Substitutions in a minibinder against a WXG100 family protein

Target sequence: MIIEVNHKTLRTVATAIKNYCSFQESEMNLADAEIKSMLLSGWLGPDAQQFGREWECINEKGSTSAELRESLENLAENLIACANEYQTAQEDSVNEASLLPKYFYW

Starting binder sequence: DDDDDDEEKEEKAKEFIKILKRFSNLDKIQKEVLELLKELKEFFKDNEEIVEIIEDLIELLIISAGGEDDDDEEEKKEKIVEKLQERIKKLKKQ

The target was a WXG100 family type VII secretion target from Eubacteriales. The site was mostly helical, with nonpolar residues such as Leu10, Tyr20, Phe23, Trp43, Phe51 and Leu68 alongside acidic Glu27, Glu34 and Asp47. The 94-residue binder initially had no reliable pose on it. All structures and binding outcomes here were computed, not measured. Each variant was compared with the parent sequence, meaning the best design at that point.

K18R, F44Y and L61K left the design a weaker predicted binder. Neither sequence could be placed reliably on the target, so contacts offered no explanation, and the starting design remained the parent sequence.

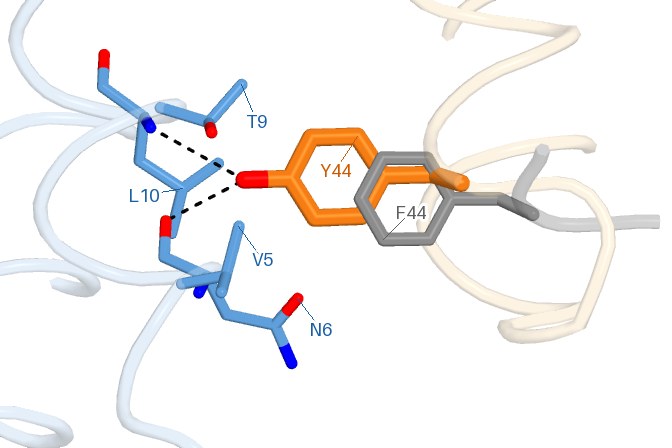
F44Y near target Val5, Asn6, Thr9 and Leu10, with the old binder laid onto the new pose (old side chain gray, new orange, target residues blue). The close-ups each come from a single predicted structure, whose polar contacts are dashed; a bond that most other predictions lack is treated as absent in the text.

The effect of F23K, I29A and K77R on predicted binding was a large improvement. A defined pose appeared, with binder Lys23 against target Phe51 and binder Ala29 against target Tyr20 and Phe23. Binder Arg77 touched target Thr64, despite the like charge of target Lys61 nearby. The small alanine may have let the first helix approach the two rings, although no substitution was tested alone. All three were carried forward.

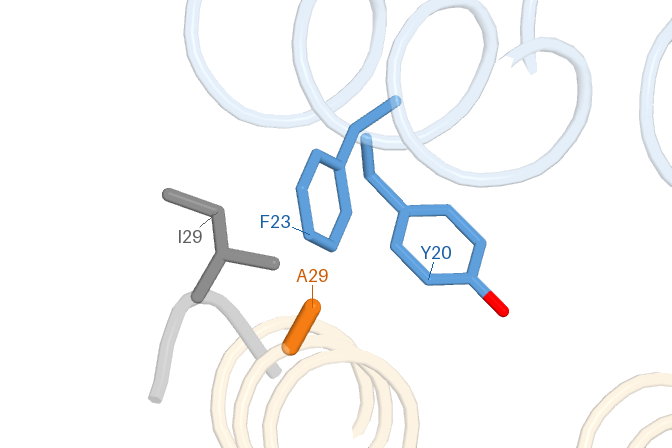
I29A beside target Tyr20 and Phe23.

For E15Q, L26M and V33N, the computed verdict was strongly unfavorable. Binder Leu26 had contacted target Phe23, Gln24, Glu27 and Trp55, whereas methionine reached only Glu27 and Met28. Binder Asn33 stayed on target Tyr20, replacing a nonpolar group with an amide. These changes probably outweighed any relief from removing the negative charge near target Glu34 with E15Q. The variant was dropped.

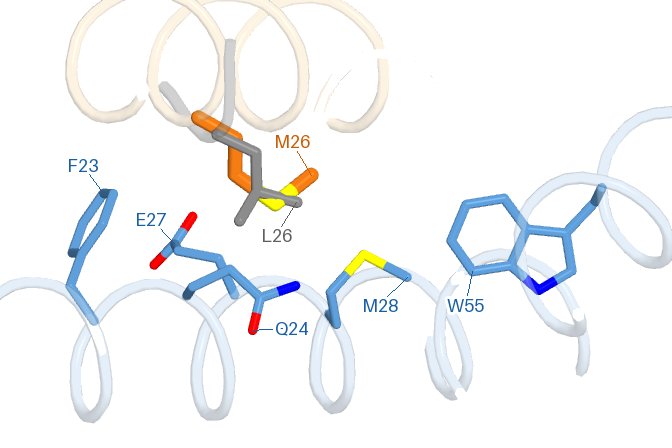
L26M among target Phe23, Gln24, Glu27, Met28 and Trp55.

With F44N, G67W and V81R, predicted affinity went sharply down, and the variant, lacking a defined pose, was discarded. Binder Phe44 had rested against target Leu10, Leu79, Cys82 and Phe104, a hydrophobic patch that asparagine would suit poorly. Tryptophan might also have crowded the binder loop where Gly67 grazed target Ile58. Binder Val81 had touched target Glu67.

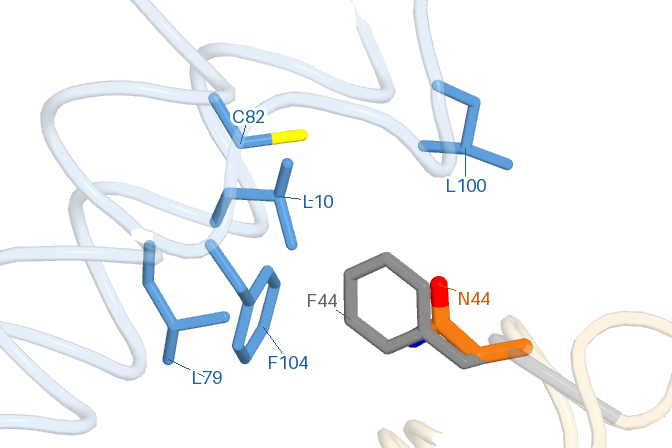
F44N laid onto the earlier pose, near target Leu10, Leu79, Cys82 and Phe104.

L37I, L61N and L91F made a much weaker predicted binder and were not kept. Binder Asn61 retained target Leu68 but lost Tyr20. Binder Ile37, like the leucine, made only glancing contact, while Phe91 sat more firmly on target Phe104. Elsewhere, the salt bridge from binder Lys18 to target Glu34 disappeared. Poorer nonpolar cover at position 61 was one plausible cause.

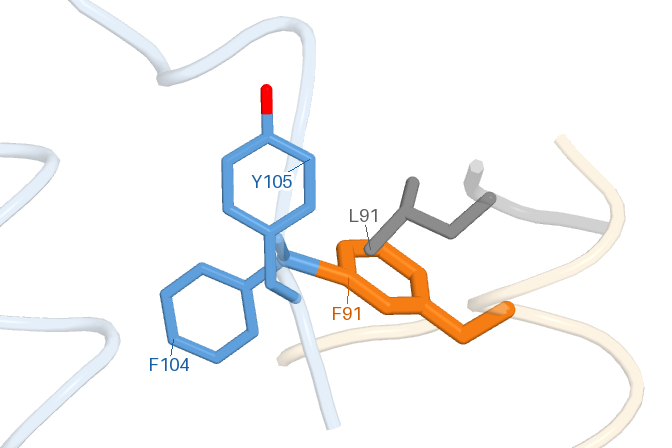
L91F beside target Phe104 and Tyr105.

E15D, F16I and L91I reduced modeled target engagement and were set aside. The ring of binder Phe16 had met target Trp43 and Phe51; isoleucine met Met38 instead, and the pose shifted. The shorter binder Asp15 only brushed target Met38, and binder Ile91 only brushed target Asn78. Lost aromatic packing may have contributed.

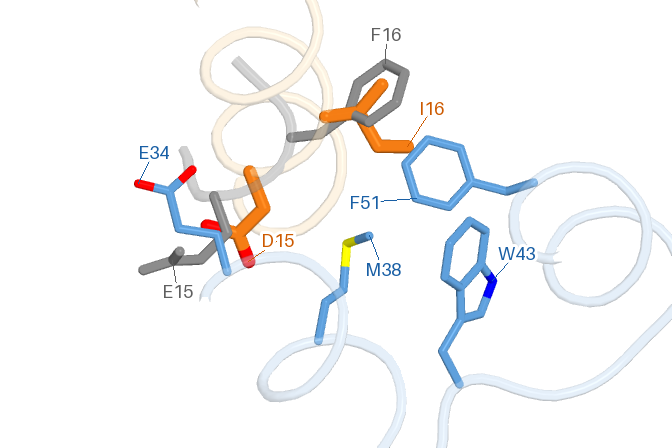
F16I and E15D with target Glu34, Met38, Trp43 and Phe51.

The prediction for F43N and D69E was strongly unfavorable, with no dependable pose, so the parent sequence stood. Binder Phe43 had lain against target Asn6, Leu10 and Tyr86, and binder Asp69 had formed a salt bridge with target Lys61. Because glutamate preserves that charge, replacing the ring with a small polar group seemed the likelier cause.

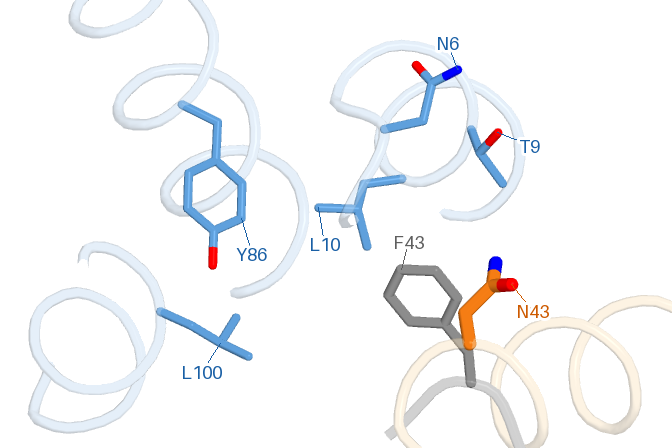
F43N near target Asn6, Thr9, Leu10 and Tyr86.

L40Q and R77K sent computed affinity steeply down and were rejected. The binder again lacked a settled position. Its Leu40 had contacted target Val13 and Leu79, whose side chains offer glutamine no hydrogen-bond partners. However, R77K also reversed part of the earlier improvement, removing the arginine that touched target Thr64, so either substitution could have mattered.

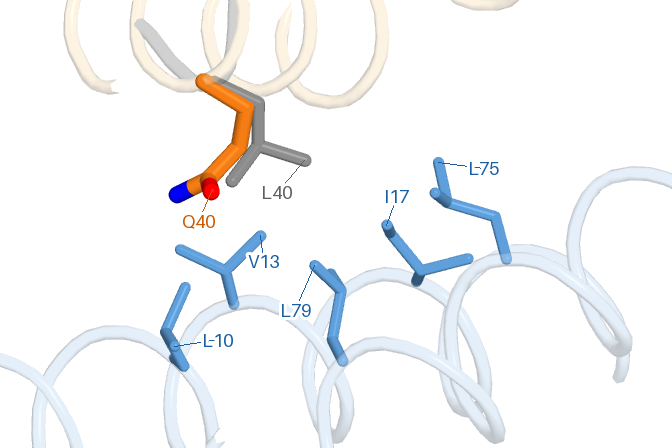
L40Q laid onto the earlier pose, among target Leu10, Val13, Ile17, Leu75 and Leu79.

I19L, V33L and D70P produced a stronger predicted binder. Binder Val33 had touched only target Tyr20, while the longer leucine also reached Ile17 and Leu72, plausibly filling nonpolar space. Binder Leu19 kept target Ile35 and Phe51 and exchanged Glu34 and Met38 for Ala31, as binder Phe16 picked up target Met38. Position 70 had no consistent contact before or after. This variant became the parent sequence.

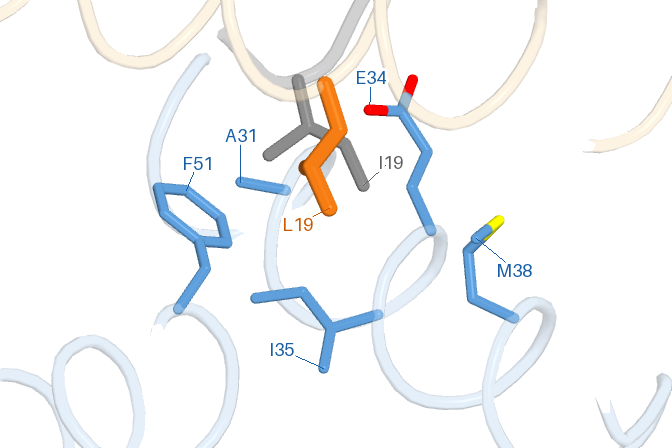
I19L among target Ala31, Glu34, Ile35, Met38 and Phe51.

The modeled effect of E49I and A65F was reduced engagement, and neither was retained. Binder Ala65 had scarcely reached target Ile58, whereas phenylalanine lay against both Ile58 and Gln24. Binder position 49 stayed out of steady contact, and binder Phe44 lost target Cys82. The contacts did not clearly explain the decline.

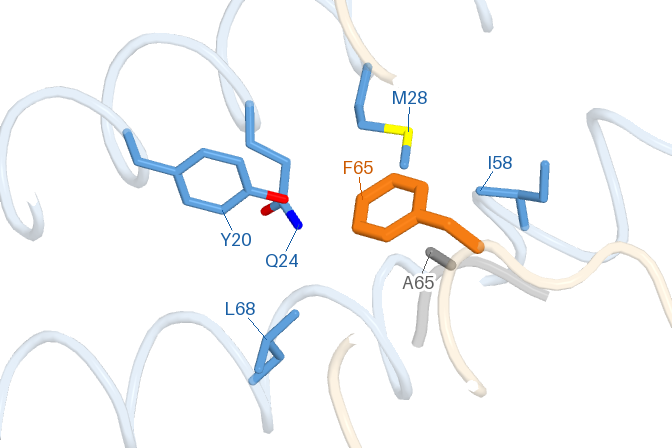
A65F with target Tyr20, Gln24, Met28, Ile58 and Leu68.

On L19M, R22K and L60D, the predicted verdict was strongly unfavorable, and no reliable pose remained. Aspartate put a charge where binder Leu60 had met target Leu68, a potentially costly burial. Lysine may not have reproduced the salt bridges from binder Arg22 to both target Glu27 and Glu34, and methionine may have fitted target Ala31, Ile35 and Phe51 less well than binder Leu19. The parent sequence was unchanged.

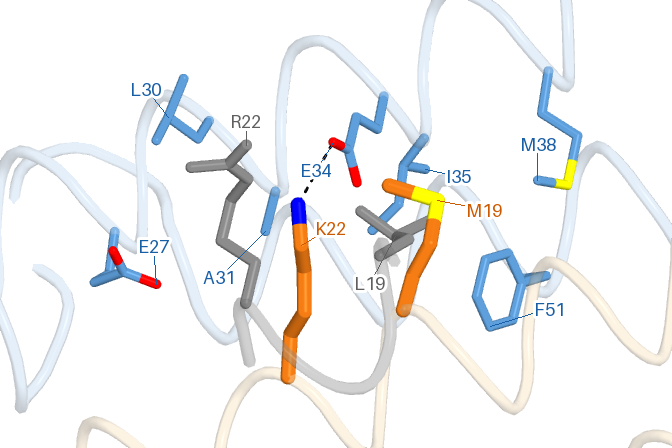
L19M and R22K near target Glu27, Ala31, Glu34, Ile35 and Phe51.

Predicted affinity went down with K12V, F44M and I80A, which were dropped. Binder Met44 kept target Leu10 but lost Leu79 and Cys82, and the pose moved. Binder Val12 still touched target Trp43, and position 80 had no steady partner in either design. A flexible methionine seemed to cover the hydrophobic patch less well than phenylalanine had.

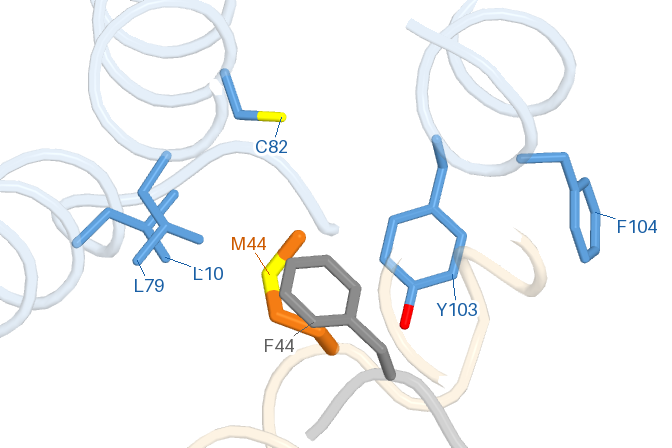
F44M near target Leu10, Leu79, Cys82 and Phe104.

L37F and F43L left a much weaker binder in the model and were discarded. Binder Phe37 gained target Leu72, where leucine had only skimmed Leu75. Binder Leu43, however, merely grazed target Thr9 and Leu10, losing Asn6 and Tyr86 as the pose shifted. Like the asparagine variant, this suggested that position 43 benefited from a ring, although added bulk at 37 could also have displaced the helix.

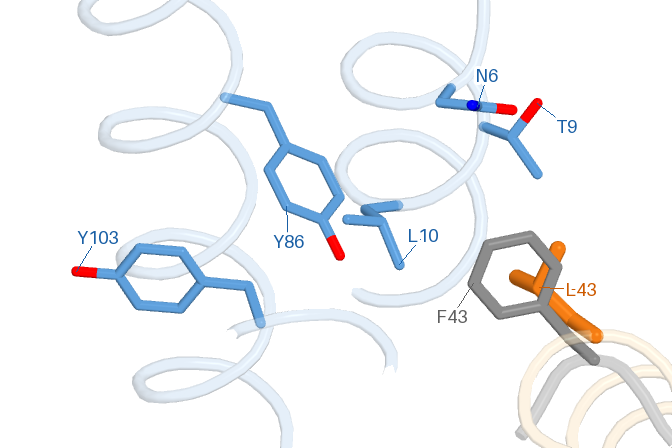
F43L near target Asn6, Thr9, Leu10 and Tyr86.

L57K and L84M improved predicted engagement, and both were carried forward. Binder Leu57 had contacted target Ser71, Leu72 and Leu75; lysine kept only Ser71 but formed a hydrogen bond to it. Binder Met84 reached target Leu44, whereas the leucine had lacked a steady partner. Binder Lys12 also gained a hydrogen bond to target Ser37, and binder Lys18 regained its salt bridge to target Glu34. The benefit may therefore have been spread across the interface.

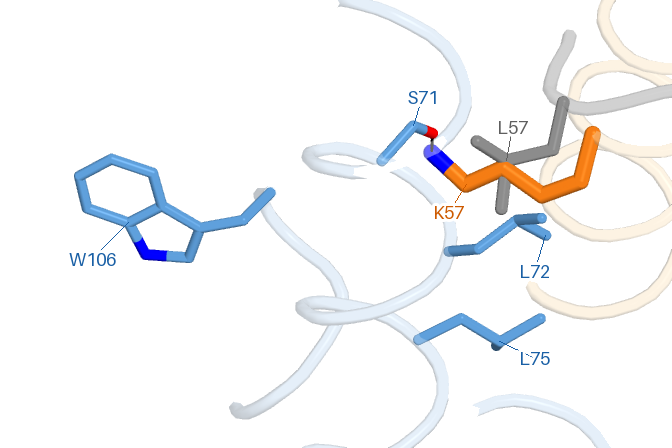
L57K with target Ser71, Leu72, Leu75 and Trp106.

For L60A and A65V, the computed verdict was neutral, and the parent sequence was retained. Binder Ala60 kept only a trace of the leucine's contact with target Leu68, and binder Val65 lost the alanine's faint contact with target Ile58. Full packing at position 60 thus appeared dispensable; any harm from the earlier aspartate more likely came from its charge.

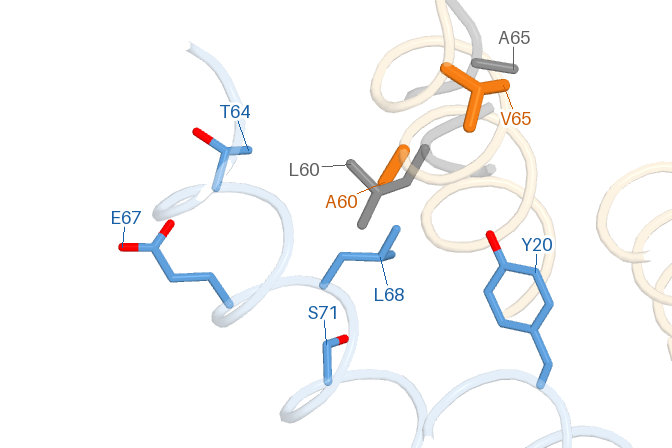
L60A and A65V near target Tyr20, Thr64, Glu67, Leu68 and Ser71.

With E15L and A29V, expected affinity fell, and the pair was not kept. Binder Leu15 added contacts with target Glu34, Ile35 and Met38, where glutamate had made no steady ones, but binder Lys12 lost its hydrogen bond to target Ser37. Binder Val29 still met target Tyr20 and Phe23. Its branched side chain, like the starting isoleucine, may have fitted those rings less well than alanine.

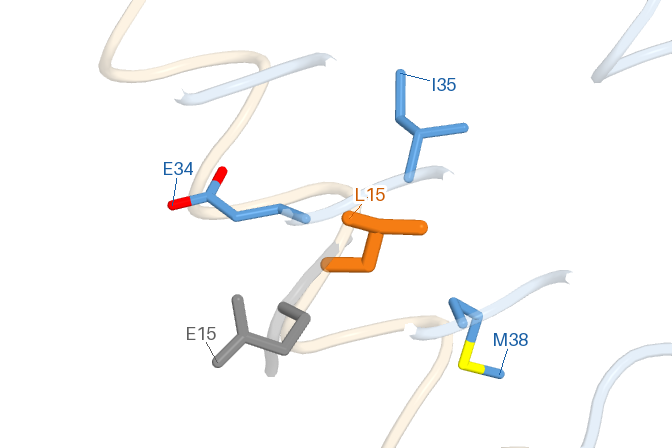
E15L beside target Glu34, Ile35 and Met38.

L26Q, L33W and E49L gave a far weaker predicted binder with no trustworthy pose, and were rejected. Glutamine introduced polarity where binder Leu26 had met target Phe23 and Trp55. Tryptophan was possibly too large for the space binder Leu33 occupied beside target Ile17 and Tyr20. Binder Glu49 had no steady contact to lose.

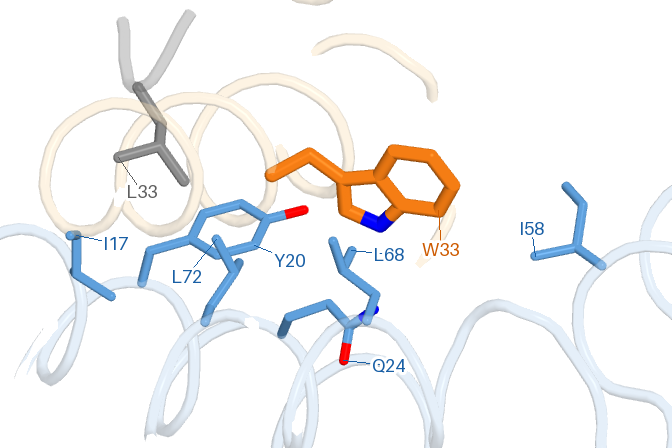
L33W laid onto the earlier pose, among target Ile17, Tyr20, Leu68 and Leu72.

The best design carried I19L, F23K, I29A, V33L, L57K, D70P, K77R and L84M. It had a confidently modeled interface and was predicted to bind far better than the start.

Final binder sequence: DDDDDDEEKEEKAKEFIKLLKRKSNLDKAQKELLELLKELKEFFKDNEEIVEIIEDKIELLIISAGGEDPDDEEEKREKIVEKMQERIKKLKKQ

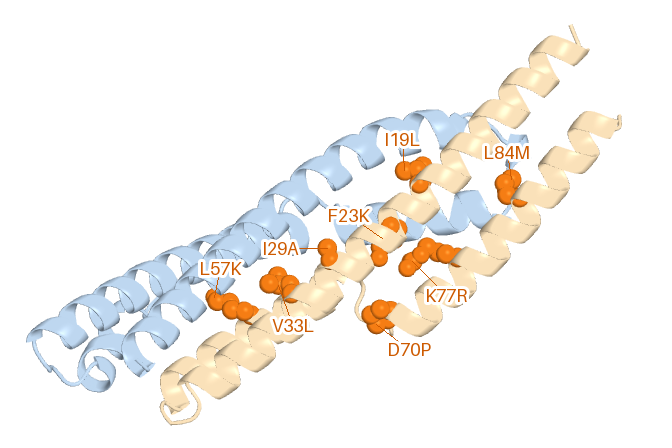
The whole final complex, with the target pale blue, the binder pale orange and side chains that differ from the start as orange spheres.

The predictions favored a long first helix carrying most of the interface, although substitutions always came in groups, so individual preferences remained inferences. Phenylalanine suited binder position 16, by target Met38 and Phe51, and binder positions 43 and 44, around target Leu10. Leucine suited binder positions 19, 26, 33 and 40, with a small alanine at 29 against target Tyr20 and Phe23. Binder Lys18 and Arg22 supplied positive charge to the target's Glu27 and Glu34 patch, while binder Lys23 lay against target Phe51 and Trp55.

Support came from the other helices: binder Leu61 on target Tyr20 and Leu68, a hydrogen-bond donor at binder position 57 for target Ser71, and binder Lys83, Met84, Arg87 and Leu91 around target Trp43, Leu44 and Asp47. The predictions disfavored variants that put polar side chains at binder positions 26, 33, 40, 43, 44 or 61, replaced the interface phenylalanines, or added bulky rings at 33, 37 or 65. Extra nonpolar contact alone did not ensure better predicted binding.